The starting design was a 91-residue helical minibinder set against the strands and adjoining loops of the SEA domain of rat transmembrane protease serine 11G.

Target sequence: KTHYYQASFWIPSIKYSSDLSEEQSKLQINLKQKINNEIDVIFQRSSLKHHYVKSQVVNFRPSNDGVKADILIKFQIPRKNADTLRSEADSILNKKLQSSQSFLKRDISLPYLREMNAAQ

Starting binder sequence: MSKLVEEFMKEIGELKKKVPKDEKKLKKEVKLFGETPEEFEKKLKENADDLDFVAKAQALMNKLFKVVKVSPERQEKIKDLFKKAVEEANE

The predicted pose of the binder on its target:
Amino acid sequence: KTHYYQASFWIPSIKYSSDLSEEQSKLQINLKQKINNEIDVIFQRSSLKHHYVKSQVVNFRPSNDGVKADILIKFQIPRKNADTLRSEADSILNKKLQSSQSFLKRDISLPYLREMNAAQ
Amino acid sequence: MSKLVEEFMKEIGELKKKVPKDEKKLKKEVKLFGETPEEFEKKLKENADDLDFVAKAQALMNKLFKVVKVSPERQEKIKDLFKKAVEEANE
């Protein structure tokens, strides 16, 4: 069963610019590739490697202090495991991204993973 | 025909009408959703399992919301319709 989650990250080392919003800009392409590669490595080296499929940056947003990136992440899991998947994935991201030197940081205002915009 | 797809495409159609004339690139990009609910339902059945398609559709919705200045509440409604339509296509 395919599961899509949204994630948001803070990247304080990058200043937001209109070029970053430009669909075909080299800045956007390179930054998306760097982010996707980092998320791939994190999950492919984790307990979820057999369930993780791929990630893709959806958009960038400005922040007072850097850039925020919104990302869609695809997992393939049995339906019965969906609740534990999110918790495990959050734990993996938290552990890997705690370093002060980490390029991607937690957006403190949001959990790492959310359902793809489900309404209550 | 999916009721969710019909509702989604009605909302997208209303937003397309409000896109400023000088947003020529955006007017071209929104063709991703197709011109009719039937076209989008086919695209969705073929591509709902494709992360790149779903991410592209989400990015396009977000661009529409920004350009048309859609209220947060309406944005959440449209995103929820999209999510449910994707889930339905992947059943």
């Amino acid at each position: 069963k395919t599961h899509y989650y949204q994630a948001s990250f803070w990247i304080p080392s990058i200043k937001y610019s209109s070029d970053l919003s430009e669909e075909q800009s080299k800045l956007q392409i390179n930054l998306k590739q760097k982010i996707n590669n980092e998320i791939d490595v994190i999950f492919q080296r984790s307990s979820l490697k057999h369930h993780y499929v791929k990630s893709q940056v959806v958009n960038f947003r400005p922040s007072n202090d850097g850039v925020k990136a919104d990302i869609l992440i695809k997992f393939q899991i049995p339906r019965k495991n969906a609740d534990t998947l999110r918790s495990e994935a959050d734990s993996i991201l938290n552990k890997k991204l705690q370093s002060s030197q980490s390029f991607l940081k937690r957006d403190i205002s949001l959990p790492y993973l959310r359902e793809m915009n489900a309404a209550q | 025909m999916s009721k969710l797809v019909e509702e989604f495409m009605k909302e997208i159609g209303e937003l397309k009408k409000k896109v400023p004339k000088d947003e020529k690139k955006l007017k071209k990009e929104v063709k991703l959703f197709g011109e009719t609910p039937e076209e989008f339902e086919k695209k969705l059945k073929e591509n709902a399992d494709d992360l790149d398609f779903v991410a592209k559709a989400q990015a396009l919705m977000n661009k529409l919301f920004k350009v048309v200045k859609v209220s947060p509440e309406r944005q959440e409604k449209i995103k929820d319709l999209f999510k449910k339509a994707v889930e339905e296509a992947n059943e």

Helix 4 of the binder lay across the strands, with L51 and V54 against the target's Y4 and L72, and D52 paired with the target's K54. Just before this helix, binder residues A48 and D49 made backbone hydrogen bonds to the target's Y4 and K74. Helix 5 covered the target's M116 and N117, while helix 2 approached its acidic E22 and E23.

Nothing here was measured: the structures were predicted, and each effect came from comparing computed interfaces.

## Mutant 1: position 22

The first swap was D to E at position 22, a binder loop site with no lasting target contact. It was predicted to be neutral, so the starting design remained the parent sequence, the best so far and the basis for the next mutant. Glutamate kept the charge and likewise found no partner.

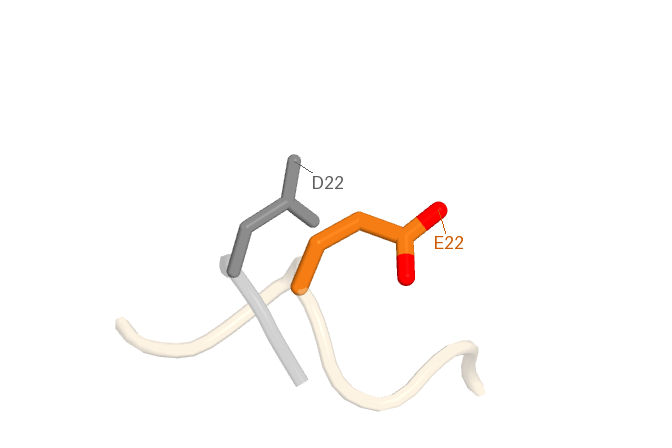
D to E at position 22, with the old side chain gray and the new one orange; target residues, blue in close-ups, are too distant to appear here. Only one of the repeated predictions is pictured each time, with dashes for its possible hydrogen bonds; the discussion ignores those that don't recur across predictions.

## Mutant 2: positions 51 and 91

This mutant combined L to V at position 51 with E to Q at position 91. L51 had sat among the target's Y4, K54, S55, Q56, L72 and K74, while the terminal E91 had no stable partner. The pair was predicted to improve binding and became the parent sequence.

V51 kept those neighbors except S55, and Q91 stayed free. The binder's A55 now reached the target's L72, and its Q58 hydrogen-bonded to the target's Q6. The shorter valine may have let helix 4 settle more comfortably, although neither swap was tested alone.

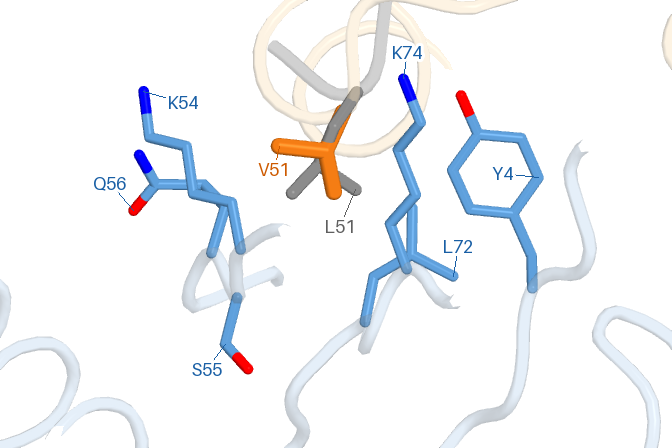
L to V at position 51, among target residues Y4, K54, S55, Q56, L72 and K74.

## Mutant 3: positions 51 and 55

Helix 4 received V to W at position 51 and A to S at position 55. Both old residues had touched the target's Q56 and L72, and V51 also met Y4, K54 and K74. The calculation strongly disfavored the mutant.

No reliable binding arrangement emerged. Tryptophan may have been too bulky, or serine too polar beside the target's L72, but their effects could not be separated.

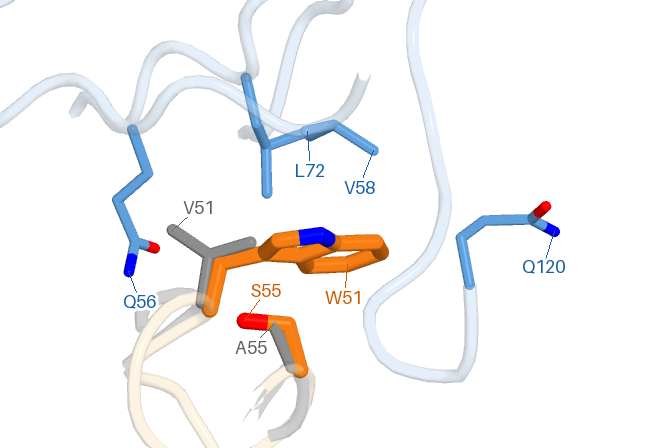
V to W at position 51 and A to S at position 55, with the old binder overlaid on the new pose and target residues Q56, V58, L72 and Q120.

## Mutant 4: positions 51 and 58

Here V to Y at position 51 came with Q to L at position 58. V51 had nestled by the target's Y4 and L72, and Q58 had hydrogen-bonded to its Q6 and the backbone of M116. By the model, this mutant was far less likely to bind.

Its placement on the target was uncertain. Another poor result with an aromatic ring at position 51 suggested limited room there, though leucine, whose side chain cannot form hydrogen bonds, may have contributed.

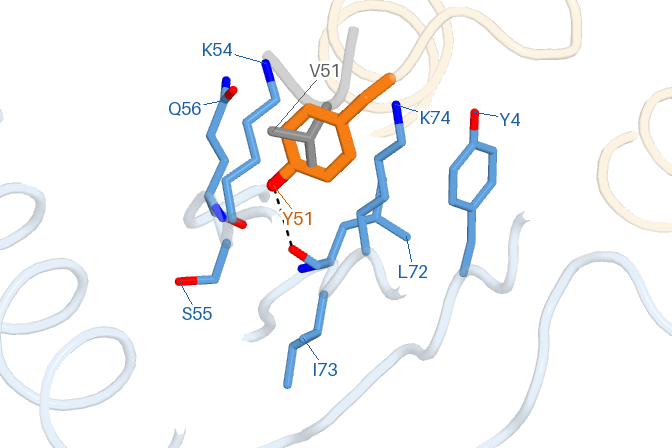
V to Y at position 51, with target residues including Y4, K54, Q56, L72 and K74.

## Mutant 5: position 76

The swap of E to V at position 76 changed a helix 5 residue that had rested against the target's A119. It was predicted to impair binding severely.

The binder could no longer be placed with confidence. Valine suits helices less well than glutamate and might have unsettled helix 5, but the modest original contact did not explain so large an effect.

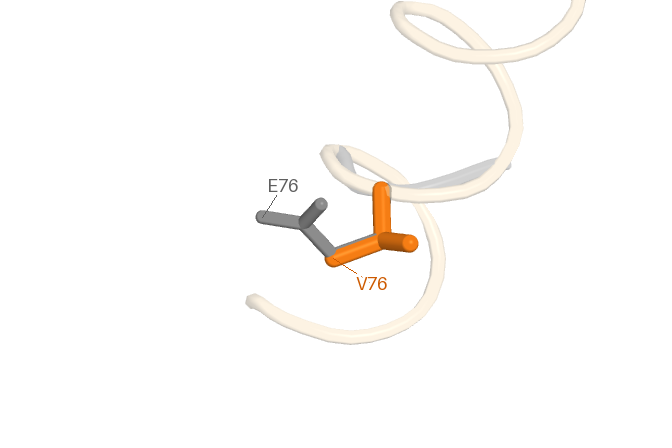
E to V at position 76, with the old binder overlaid on the new pose and no target residue near enough to draw.

## Mutant 6: position 54

Next came V to M at position 54, where the helix 4 valine had touched the target's Y4 and L72. This swap was predicted to be strongly deleterious.

Methionine met the target's Y4 and M116 but not L72. The binder's A55 also lost L72, and its K83 lost M116. The longer side chain probably disturbed the fit of both helices on this hydrophobic patch, and new polar contacts from the binder's D49 and K79 did not compensate.

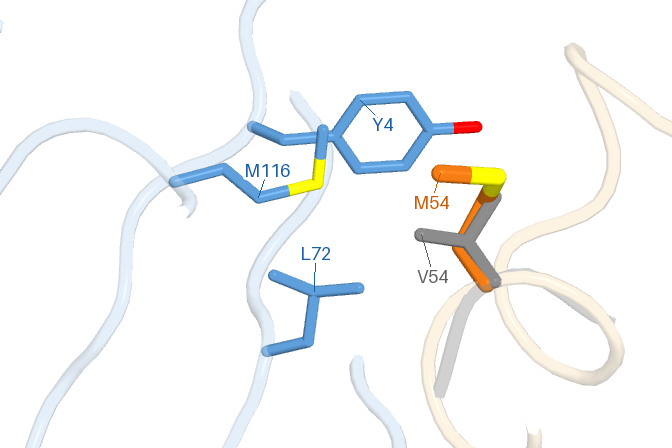
V to M at position 54, beside target residues Y4, L72 and M116.

## Mutant 7: position 80

In helix 5, D to N at position 80 replaced an aspartate hydrogen-bonded to the target's N117. Predicted binding was about the same, and the parent sequence was kept. Asparagine preserved the bond, suggesting that this contact did not need a negative charge.

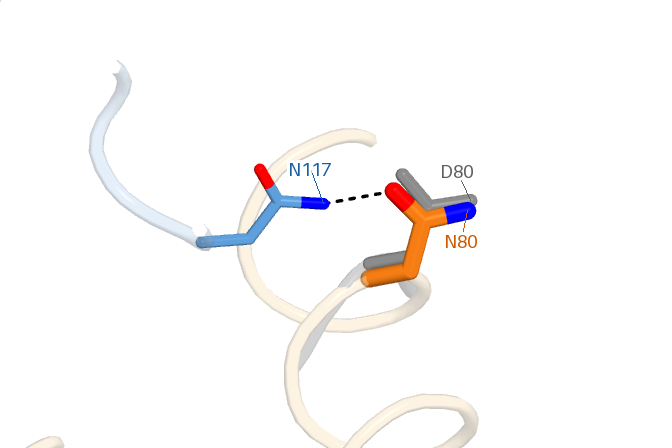
D to N at position 80, beside target residue N117.

## Mutant 8: position 58

With Q to T at position 58, the swap fell on a glutamine that had bonded to the target's Q6 and M116 backbone. The calculation neither favored nor disfavored it, and it was not retained.

Threonine gave up those bonds and leaned on the target's V58, while the binder's V54 gained contact with M116. The glutamine's bonds thus seemed replaceable, which made tyrosine the likelier cause in mutant 4 without proving it.

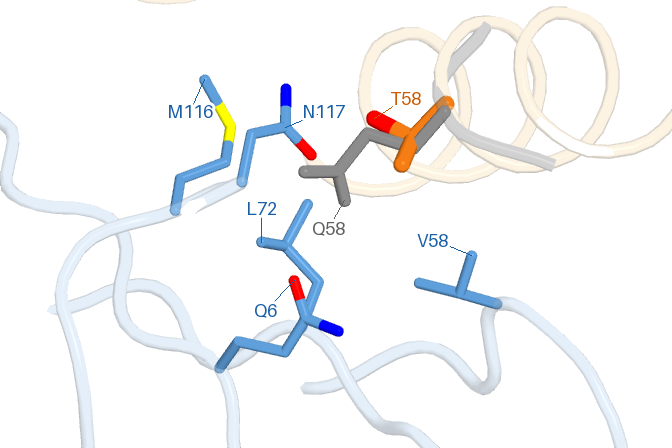
Q to T at position 58, with target residues Q6, V58, L72, M116 and N117.

## Mutant 9: position 80

The aspartate bonded to the target's N117 was changed again, this time by D to S at position 80. The mutant was about as likely to bind, by the model, and the parent sequence stood.

Serine made no persistent contact, while the binder's K83 gained a salt bridge to the target's E115. The bond to N117 apparently mattered little or was easily offset.

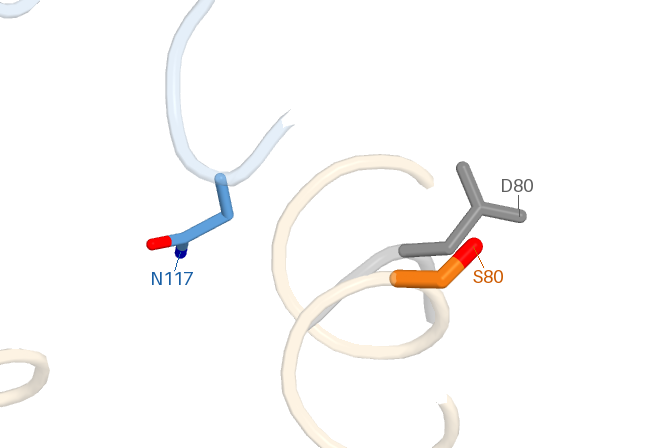
D to S at position 80, near target residue N117.

## Mutant 10: positions 48 and 50

The loop before helix 4 received A to P at position 48 and D to S at position 50. A48 had made a backbone hydrogen bond to the target's Y4, which D50 only grazed. Together the swaps were predicted to impair binding greatly.

The model found no dependable pose. Proline restricts the backbone and lacks an amide hydrogen, so it may have distorted the loop. Losing an aspartate that could stabilize the start of helix 4 was another possible cause.

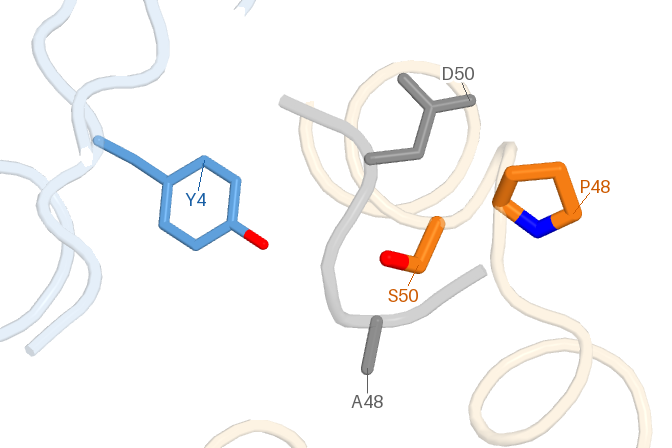
A to P at position 48 and D to S at position 50, with the old binder overlaid on the new pose near target residue Y4.

## Mutant 11: positions 48 and 90

This mutant joined A to I at position 48 with N to Y at position 90. The A48 backbone had bonded to the target's Y4, and N90, in helix 5, had brushed T2 and Y4. The combination was heavily disfavored by the calculation.

I48 kept the backbone bond, and Y90 hydrogen-bonded to the target's T2 and Q76. However, the binder's V51 lost Y4 and L72, and its D49 lost the backbone bond to K74. Added bulk at either site may have levered the binder off its central contacts.

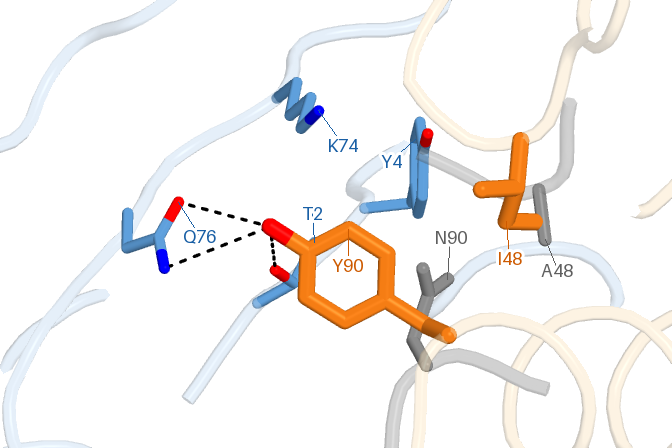
N to Y at position 90 and A to I at position 48, with target residues T2, Y4, K74 and Q76.

## Mutant 12: positions 35 and 59

The swaps were E to K at position 35, a loop site without a regular target partner, and A to S at position 59, where alanine had touched the target's V58. They were predicted to be slightly beneficial, and both entered the parent sequence.

S59 stayed against V58 and added a hydrogen bond to its backbone. K35 made no lasting contact, but the binder's K56 and K63 formed salt bridges with the target's E23. The small gain could have come from the new hydroxyl, from a less negative binder facing an acidic loop, or from both.

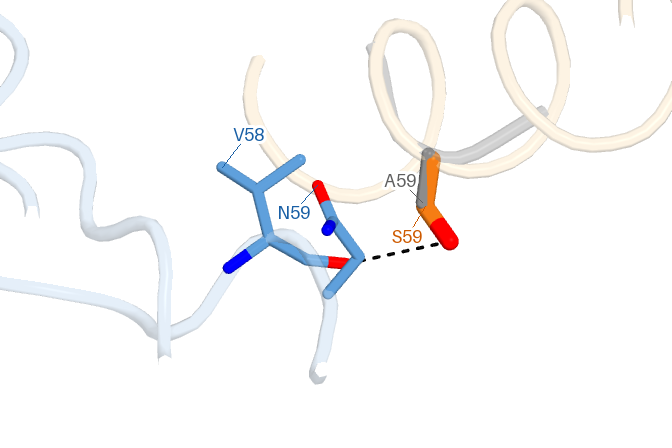
A to S at position 59, beside target residues V58 and N59.

## Mutant 13: positions 4 and 87

The binder next received L to F at position 4, in helix 1, and E to G at position 87, in helix 5. Neither old residue had consistently touched the target. The pair was predicted to be neutral and was left behind.

F4 remained off the interface, and G87 just skimmed the target's A118. Polar contacts gained and lost elsewhere may have balanced out.

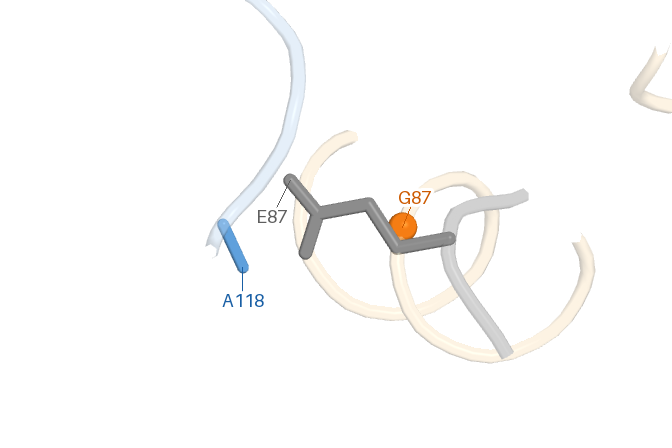
E to G at position 87, near target residue A118.

## Mutant 14: position 83

The swap of K to E at position 83 reversed the charge of a helix 5 residue lying against the target's M116. By the model, this mutant was more likely to bind, and it became the parent sequence.

E83 kept the M116 contact, formed a salt bridge with the target's R114 and hydrogen-bonded to the backbone of N117. The binder's E87 also paired with the target's K1. Removing a positive charge near R114 plausibly relieved repulsion and let helix 5 engage this loop more closely.

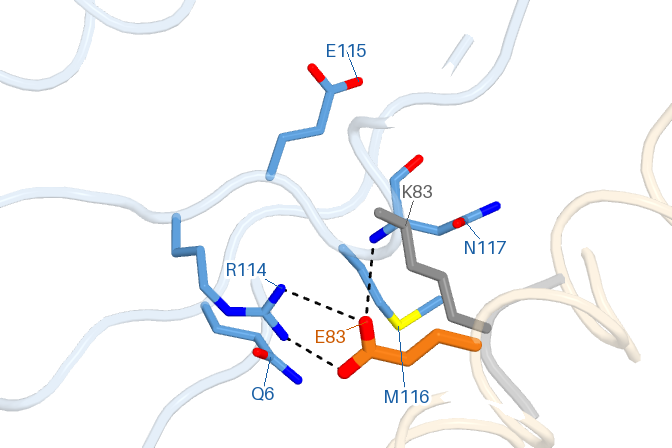
K to E at position 83, with target residues Q6, R114, E115, M116 and N117.

## Mutant 15: position 86

One helical turn along, V to E at position 86 replaced a valine resting on the target's Y4 and M116. The swap was predicted to be highly deleterious.

No trustworthy complex was obtained. Glutamate probably put a charge against a largely nonpolar surface, where it would have to shed water without gaining an oppositely charged partner.

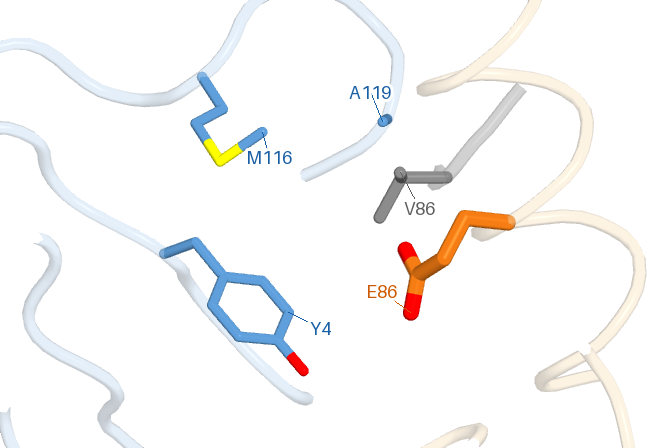
V to E at position 86, with target residues Y4, M116 and A119.

## Mutant 16: position 83

With E to H at position 83, the glutamate that had engaged the target's R114, M116 and N117 was exchanged. Predicted binding hardly changed, so the parent sequence kept E83.

Histidine lost the salt bridge but retained the M116 and N117 contacts, including the bond to the N117 backbone. The gain in mutant 14 may therefore have owed more to that bond, or to removing lysine, than to the salt bridge.

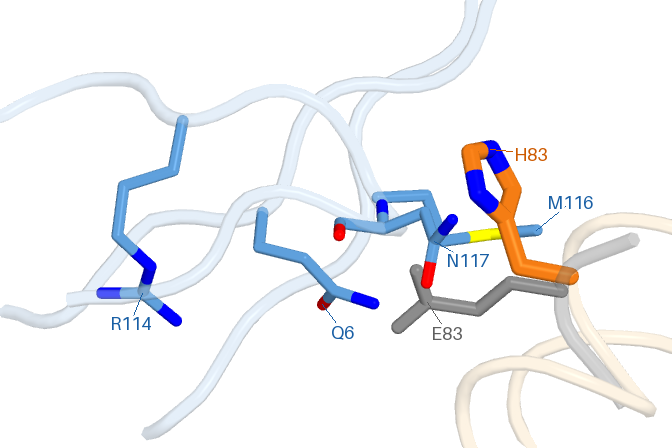
E to H at position 83, with target residues Q6, R114, M116 and N117.

## The resulting design

Mutant 14 was the best overall and was predicted to bind far better than the starting design. It carried E to K at position 35, L to V at position 51, A to S at position 59, K to E at position 83 and E to Q at position 91.

Final binder sequence: MSKLVEEFMKEIGELKKKVPKDEKKLKKEVKLFGKTPEEFEKKLKENADDVDFVAKAQSLMNKLFKVVKVSPERQEKIKDLFEKAVEEANQ

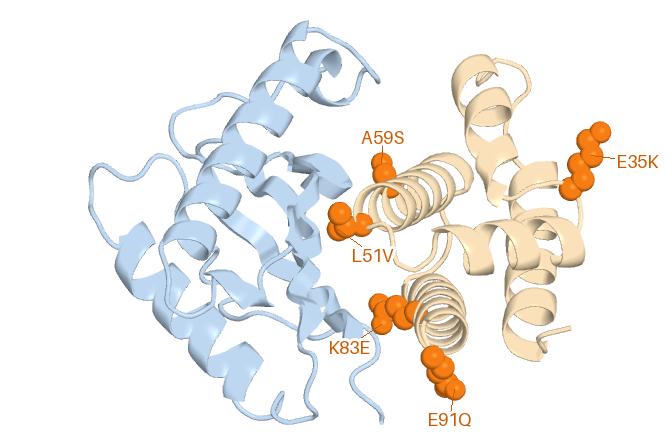
The whole final complex, with the target pale blue, the binder pale orange and side chains that differ from the start as orange spheres.

The predictions favored compact hydrophobic side chains over the target's Y4, L72 and M116, supplied by valines at binder positions 51, 54 and 86. Beside that core, the preferred design kept the backbone hydrogen bonds of its loop at positions 48 to 50, and paired D52 with the target's K54. At the rim, glutamate or histidine suited position 83 better than lysine, and serine at position 59 may have helped slightly. Positions 58 and 80 tolerated the polar replacements tried.

The predictions argued against methionine at position 54, a negative charge at position 86 and, for unclear reasons, valine at position 76. Aromatic rings at position 51, proline at position 48 and added bulk at positions 48 and 90 also looked best avoided, though that evidence came only from paired swaps. Overall, the calculation favored new polar contacts only when the fit on the central hydrophobic patch was preserved.